The target is an archaeal CRM domain-containing protein: MQISNITTVNIGKNGLTPEILKHLKKLLEQKKIIKIKFLKTAQFTDEELISLPGKIVKKIGRTIIIEKKQ

The starting design is a 91-residue minibinder: NEESEEIVEEIIEEIKIILSKRGGKKKEYIVARKIGNIDVEIRIKFDPELPNYILVYVIINGSEEIWFFDNPEMVIIFLKRLLQKVVLLAQ

Modelled complex:
């Protein structure tokens, strides 16, 4: 039930730009937990996943659930 | 059905008007309709921290998804495809 209410952020071909990362941090402060879905056109590296502004709780394929750090 | 198609046309026309303003005085615009038993809410957000993006929030029966676009025409194409799927689900 709570999982179905998790806001999903769809990331496309531009990937995790600095602006997007800053926005994700702001969104996590508001939502506490979000789902990030990398669309098939998105390219990302393991290093970029480490730079996400939250704690990775679950990763399945191109979908990552992250929680607010603190 | 015809009622659902008319609702889709209304949504698209409202979104076109919002996009033609390109972040006038408001940072966020909301268009909400019911298609059959499905609650549809589209939010268009122009975030000053993301000046080259149009943020599109799609809330279907309370499930929220956020999409980023850098081109208003792509927003319209995306929303037309999305809303046609909603019409099919509402049948």
């Amino acid at each position: 039930m709570q999982i179905s209410n998790i806001t999903t952020v769809n990331i496309g071909k531009n990937g995790l730009t600095p602006e997007i990362l800053k926005h994700l941090k702001k969104l996590l402060e508001q939502k506490k937990i979000i789902k990030i879905k990398f669309l098939k056109t998105a390219q990302f590296t393991d290093e970029e996943l480490i730079s996400l502004p939250g704690k990775i709780v679950k990763k399945i394929g191109r979908t990552i659930i992250i929680e607010k750090k603190q | 059905n015809e009622e659902s198609e008319e609702i889709v046309e209304e949504i698209i026309e409202e979104i076109k008007i919002i996009l033609s303003k390109r972040g006038g005085k408001k940072k966020e615009y909301i268009v909400a309709r019911k298609i059959g038993n499905i609650d549809v809410e589209i939010r268009i957000k122009f975030d000053p921290e993301l000046p080259n993006y149009i943020l599109v929030y799609v809330i279907i029966n309370g499930s929220e998804e956020i999409w980023f676009f850098d081109n208003p025409e792509m927003v319209i194409i995306f929303l037309k495809r999305l809303l046609q799927k909603v019409v099919l689900l509402a049948q």

The binder's fourth strand pairs with a target strand spanning Thr8 to Ile11. Beside it, a target helix presents Glu19, Ile20, His23, Lys26 and Leu27 to the binder's sheet and one of its loops. Nothing here is measured: structures and effects on binding are all computed. Every replacement is made in the binder, on the best design so far, called the incumbent.

## Variant 1

Problem: Does E64T+I66L+W67N leave affinity intact?

Solution: No, predicted affinity drops. The strands still pair, but Thr64 loses the salt bridge to target Lys31, Leu66 loses packing against target Thr7 and Leu27, and Asn67 no longer reaches target Leu39. Side chains seem to matter beyond backbone pairing.

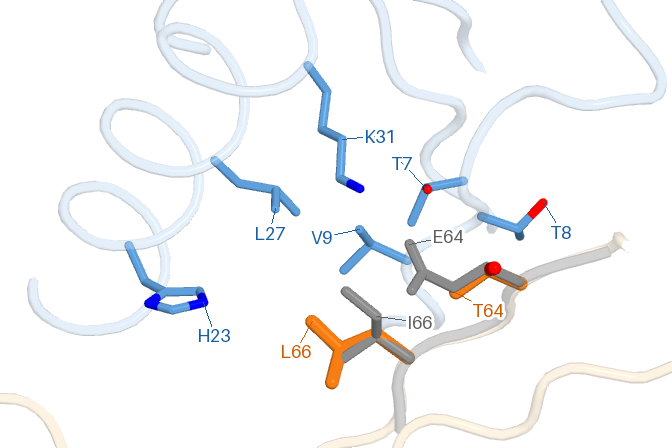
I66L and E64T beside target Thr7, Leu27 and Lys31, with old side chains gray, new ones orange and target residues blue. Dashes in these pictures mark polar contacts in a single prediction; a bond that most other predictions lack is treated as absent in the text.

## Variant 2

Problem: Can L50F+E65D+D70N out-bind the incumbent?

Solution: No, it is predicted to fall short. Phe50 adds contact with target Lys22, while the shorter Asp65 gives up target Thr8. Position 70 grazes target Asn14 either way. These contacts do not clearly explain the decline.

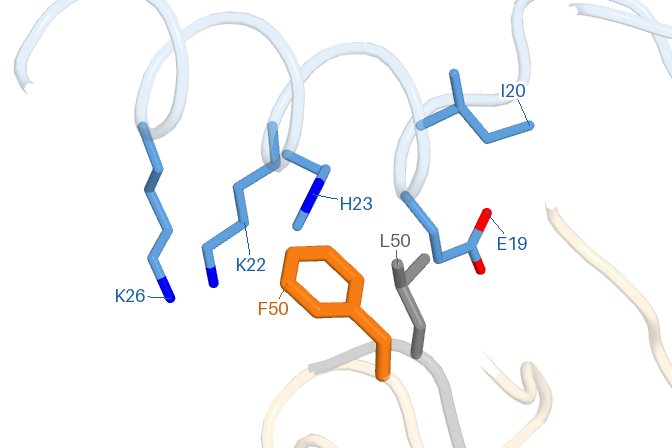
L50F near target Glu19, Lys22 and His23.

## Variant 3

Problem: Does W67Y+F68Y+D70K improve, impair or maintain binding?

Solution: It improves predicted binding and becomes the incumbent. Tyr68 keeps the ring's contacts with target Val9, Ile11, Ile20 and His23, and adds a hydrogen bond to that histidine. Tyr67 loses target Leu39, and Lys70 stays peripheral. The new hydroxyl at 68 plausibly helps, though its effect is not isolated.

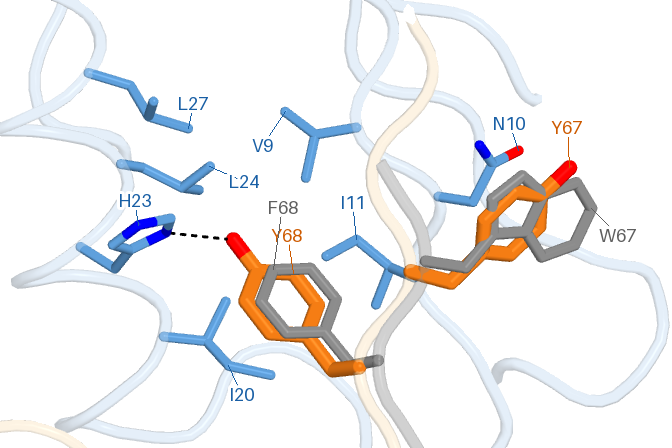
F68Y and W67Y near target Asn10, Ile20 and His23.

## Variant 4

Problem: How does E49L+E65S+Y68L compare with the incumbent in affinity?

Solution: It falls far short in the prediction. Of the tyrosine's target partners, Leu68 keeps only Ile20. Uncharged Leu49 forfeits the salt bridge to target Lys26, and Ser65 scarcely reaches the target strand.

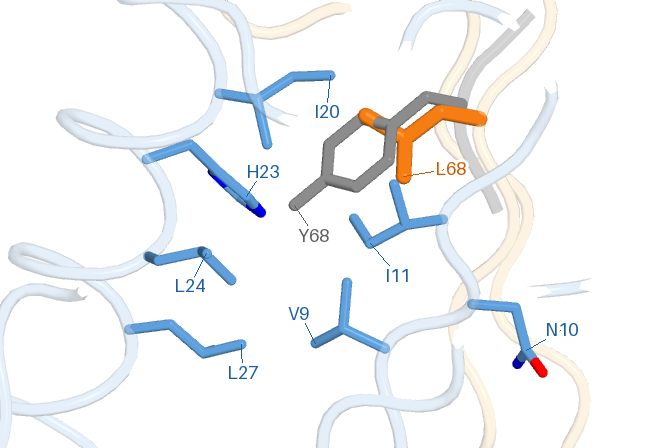
Y68L near target Val9, Ile11, Ile20 and His23.

## Variant 5

Problem: Is affinity unchanged by L50V+L55I+E65D?

Solution: No, predicted affinity increases, and this variant becomes the incumbent. Val50 and Ile55 keep their predecessors' contacts, while binder Pro51 now rests against target Glu19 and binder Asn52 hydrogen-bonds to it. Perhaps the smaller valine lets the loop settle closer. E65D appears in both a loss and a gain, so its own effect is unclear.

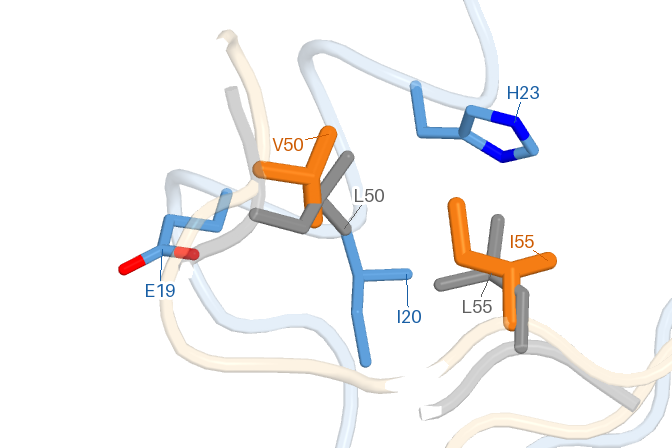
L50V and L55I near target Glu19, Ile20 and His23.

## Variant 6

Problem: Can D47Q+P51K+E64Y bind more tightly than the incumbent?

Solution: No, predicted binding is far weaker. No reliable bound arrangement emerges, so the new contacts are unknown. The replacements remove the acids that pair with target Lys26 and Lys31, along with a proline that may steady the loop.

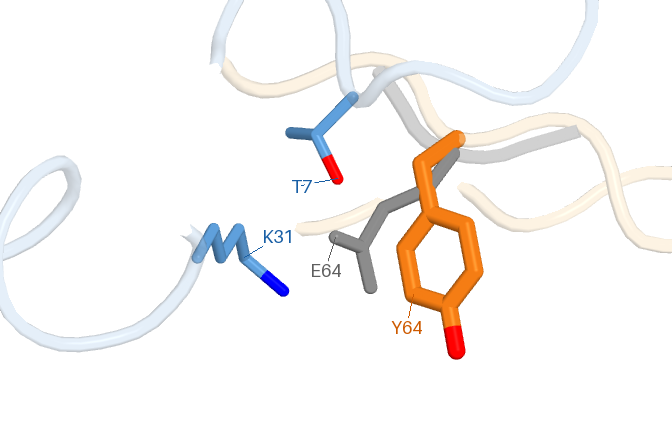
E64Y laid onto the earlier design's pose, near target Thr7 and Lys31.

## Variant 7

Problem: Would you expect Y53Q+I66N+Y68L to improve, impair or maintain binding?

Solution: It is expected to impair binding severely, and the binder cannot be placed with confidence. In the incumbent, Ile66 and both tyrosines together cover target Val9, Ile20 and Leu27. Two polar amides and a smaller leucine probably suit that greasy surface poorly.

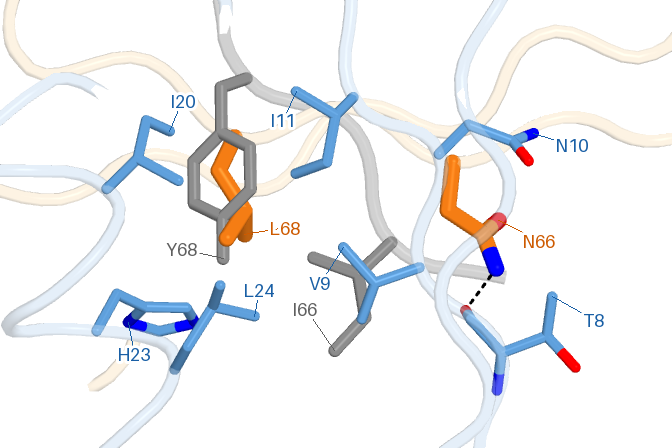
Y68L and I66N near target Val9, Ile20 and His23.

## Variant 8

Problem: Where does Y53W+Y67M+Y68F stand against the incumbent?

Solution: Its computed affinity is far lower. Phe68 loses the hydrogen bond to target His23 and contact with target Ile11. Trp53 trades a hydrogen bond to target Thr17 for one to Glu19, and neighbouring loop contacts thin out. Met67 still meets target Asn10. Aromatic rings alone may not be enough at 53 and 68.

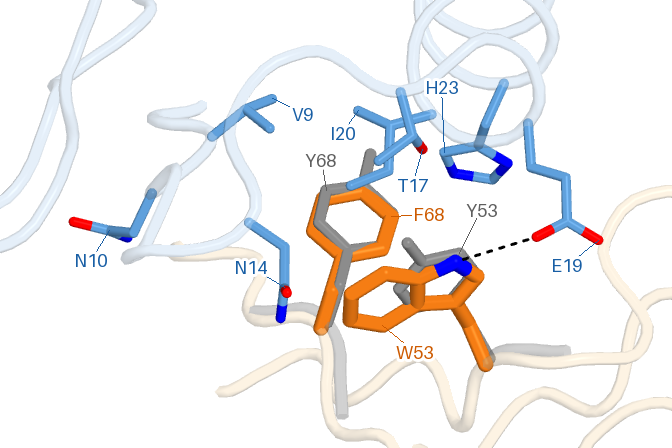
Y68F and Y53W near target Thr17, Glu19 and His23.

## Variant 9

Problem: Does affinity hold with E49Y+P51K+I66K?

Solution: No, predicted affinity drops sharply, with no dependable pose. Lys66 would bring a charge to where isoleucine meets target Val9 and Leu27, a likely penalty. The acid facing target Lys26 and the loop proline also disappear.

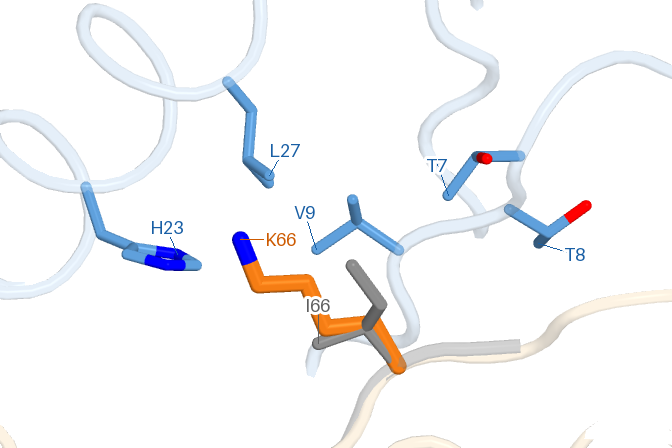
I66K laid onto the earlier design's pose, near target Val9 and Leu27.

## Variant 10

Problem: Can V50A+E64N+I66F beat the incumbent?

Solution: No, modelled binding falls far short. Phe66 keeps the isoleucine's partners and adds target His23, but Ala50 loses that histidine and Asn64 loses the salt bridge to target Lys31. The binder loop also sheds contacts with target Glu19. An extra contact at one position need not mean a better interface.

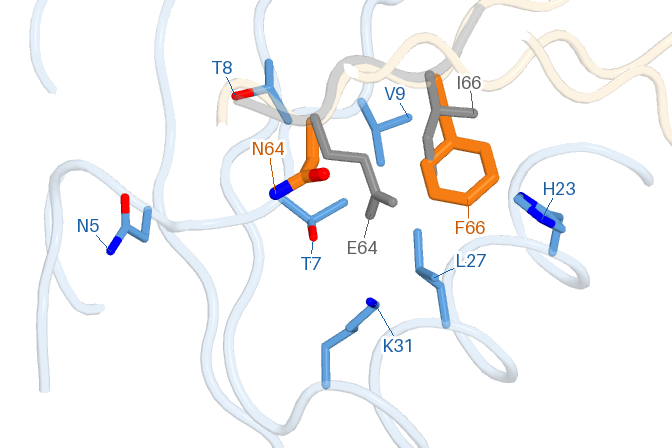
I66F and E64N near target Thr7, His23 and Lys31.

## Variant 11

Problem: Will I66M+Y67L+Y68S strengthen, weaken or preserve binding?

Solution: It greatly weakens predicted binding, leaving the pose too uncertain to read. Serine is presumably too small to fill the tyrosine's place between the target's strand and helix, and methionine lacks the strand-favouring branch of Ile66.

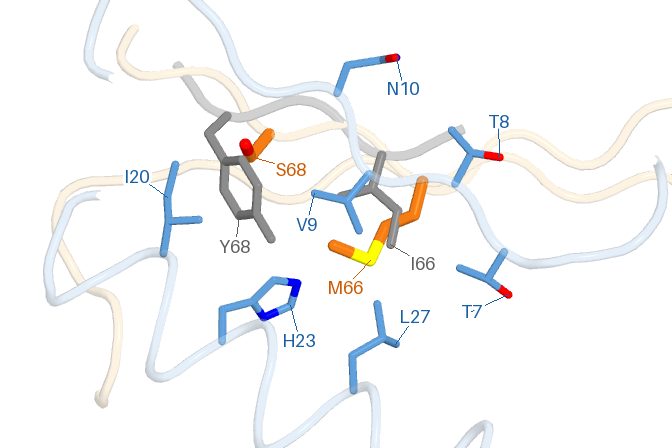
I66M and Y68S near target Val9, Ile20 and Leu27.

## Variant 12

Problem: How does the affinity of V50I+Y67F+Y68L compare with the incumbent's?

Solution: It is predicted to be far lower. Ile50 gains target Lys22 and Phe67 keeps target Asn10, but Leu68 touches only target His23, without a hydrogen bond. Binder Pro51 also leaves target Glu19. Losing Tyr68 is the likeliest cause.

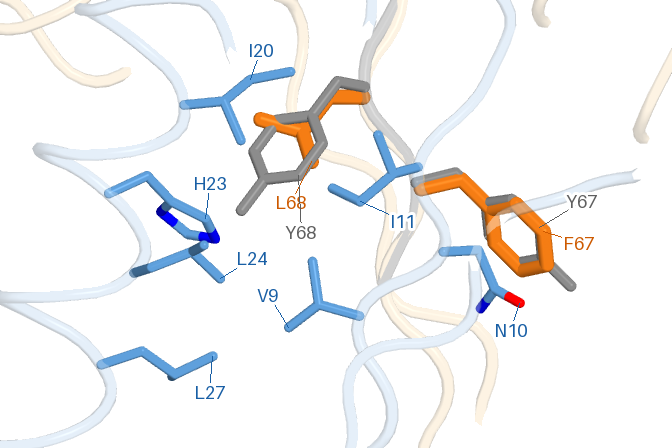
Y68L and Y67F near target Asn10, Ile20 and His23.

## Variant 13

Problem: Does Y53F+E64R+Y68R leave affinity intact?

Solution: No, computed affinity falls steeply, and no trustworthy complex emerges. In the old pose, Arg64 would face the like charge of target Lys31, and Arg68 would enter a largely nonpolar patch. Phe53 also lacks a hydroxyl to offer target Thr17.

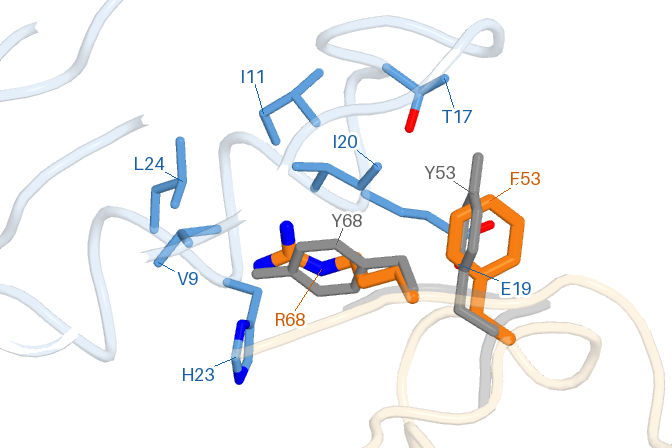
Y68R and Y53F laid onto the earlier design's pose, near target Thr17, Ile20 and His23.

## Variant 14

Problem: Can E49Q+I66G+Y68M out-bind the incumbent?

Solution: No, it is predicted to trail badly. Gly66 keeps the backbone hydrogen bonds but has no side chain to pack. Met68 loses target Val9 and Ile11, and Gln49 reduces the salt bridge with target Lys26 to a hydrogen bond. New contacts between binder Tyr57 and target His23 apparently cannot compensate.

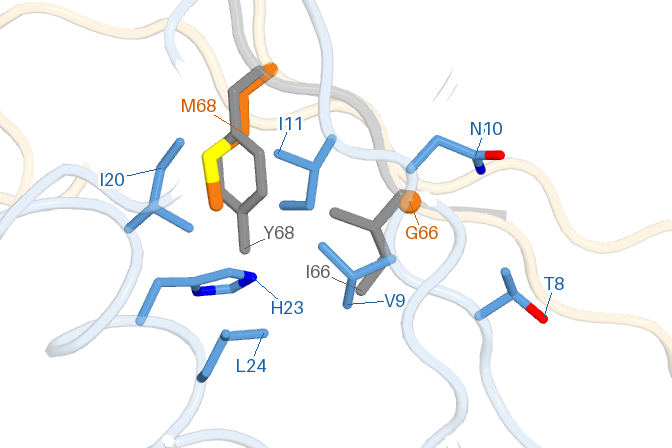
Y68M and I66G near target Val9, Ile11 and His23.

## Variant 15

Problem: Does I15A+R33K+K85E improve, impair or maintain binding?

Solution: It roughly maintains predicted binding, and the incumbent stays. These positions lie in the binder's first helix, first strand and second helix. None has lasting contact with the target before or after, which probably explains the tie.

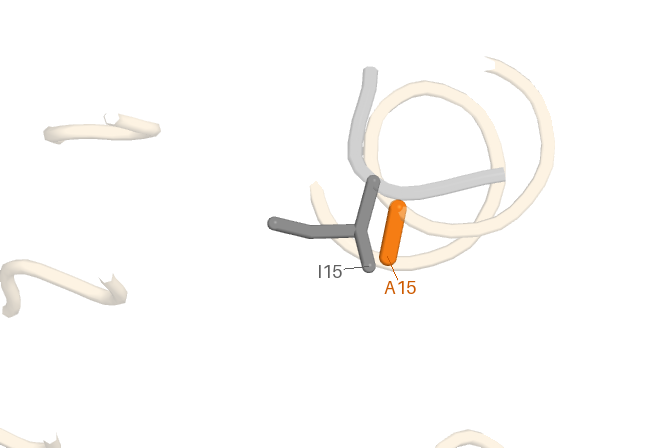
I15A, with no target residue near enough to draw.

## Variant 16

Problem: How does V50A+Y53R+D65V measure up to the incumbent?

Solution: Its modelled affinity is much lower. Arg53 abandons target Thr17, Glu19 and Ile20, Ala50 loses target His23, and Val65 swaps a hydrogen bond to target Asn10 for packing against Thr8. Binder Asp47 and Asn52 lose their polar links too, suggesting that the whole loop loosens.

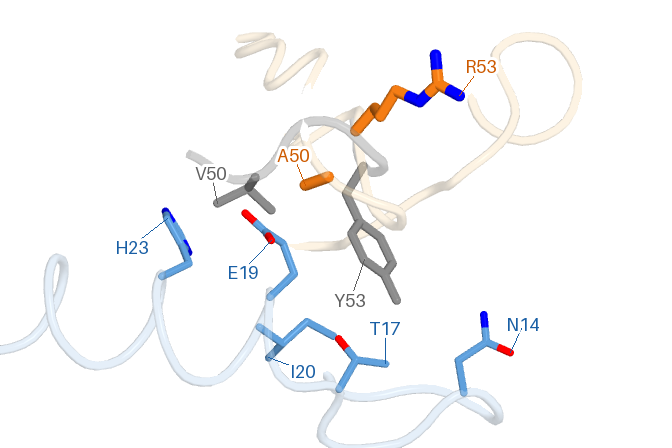
Y53R and V50A near target Thr17, Glu19 and His23.

## Variant 17

Problem: Is affinity preserved by Y53L+Y57S+Y68L?

Solution: No, predicted affinity drops heavily. Leu53 only brushes the target helix, Ser57 loses an already faint contact, and Leu68 retains just target Ile20. Smaller side chains seem unable to span the distance the rings cover.

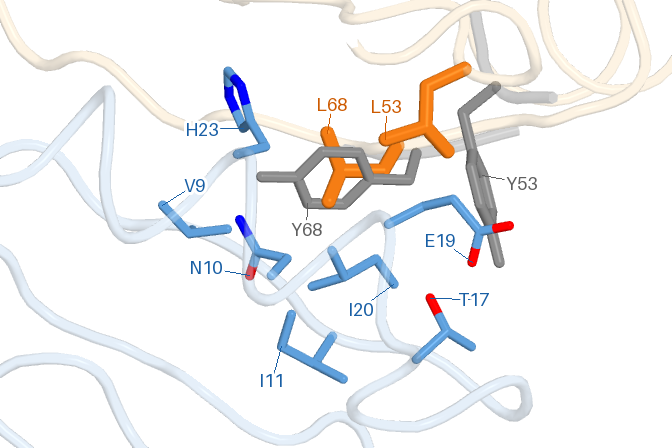
Y68L and Y53L near target Thr17, Ile20 and His23.

## What the predictions favour

The best design is variant 5, which carries W67Y+F68Y+D70K and L50V+L55I+E65D. It has a confidently modelled interface and is predicted to bind far better than the start.

Its sequence is: NEESEEIVEEIIEEIKIILSKRGGKKKEYIVARKIGNIDVEIRIKFDPEVPNYIIVYVIINGSEDIYYFKNPEMVIIFLKRLLQKVVLLAQ

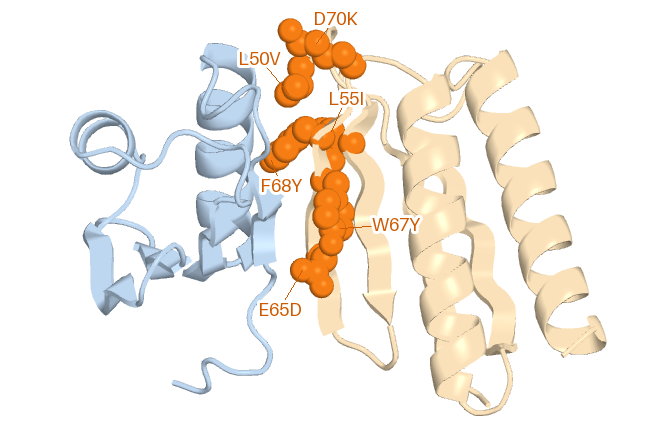
The final complex, with the target pale blue, the binder pale orange and side chains that differ from the start as orange spheres.

Because replacements always come in groups, preferences at single positions are inferences. The predictions favour a binder strand paired with target Thr8 and Asn10, carrying branched, nonpolar Ile66 against target Val9 and Leu27. At 68 they favour tyrosine, whose ring spans the target's strand and helix while its hydroxyl can bond to His23.

Along the target helix, they favour compact Val50 and Ile55 against target His23, Pro51 and Asn52 against target Glu19, and Tyr53 reaching target Thr17 and Ile20. Acids at binder 47 and 49 complement target Lys26, and one at 64 complements target Lys31. The designs predicted to fare worst remove those acids, replace Tyr53 or Tyr68, or put glycine, a polar group or a charge at 66.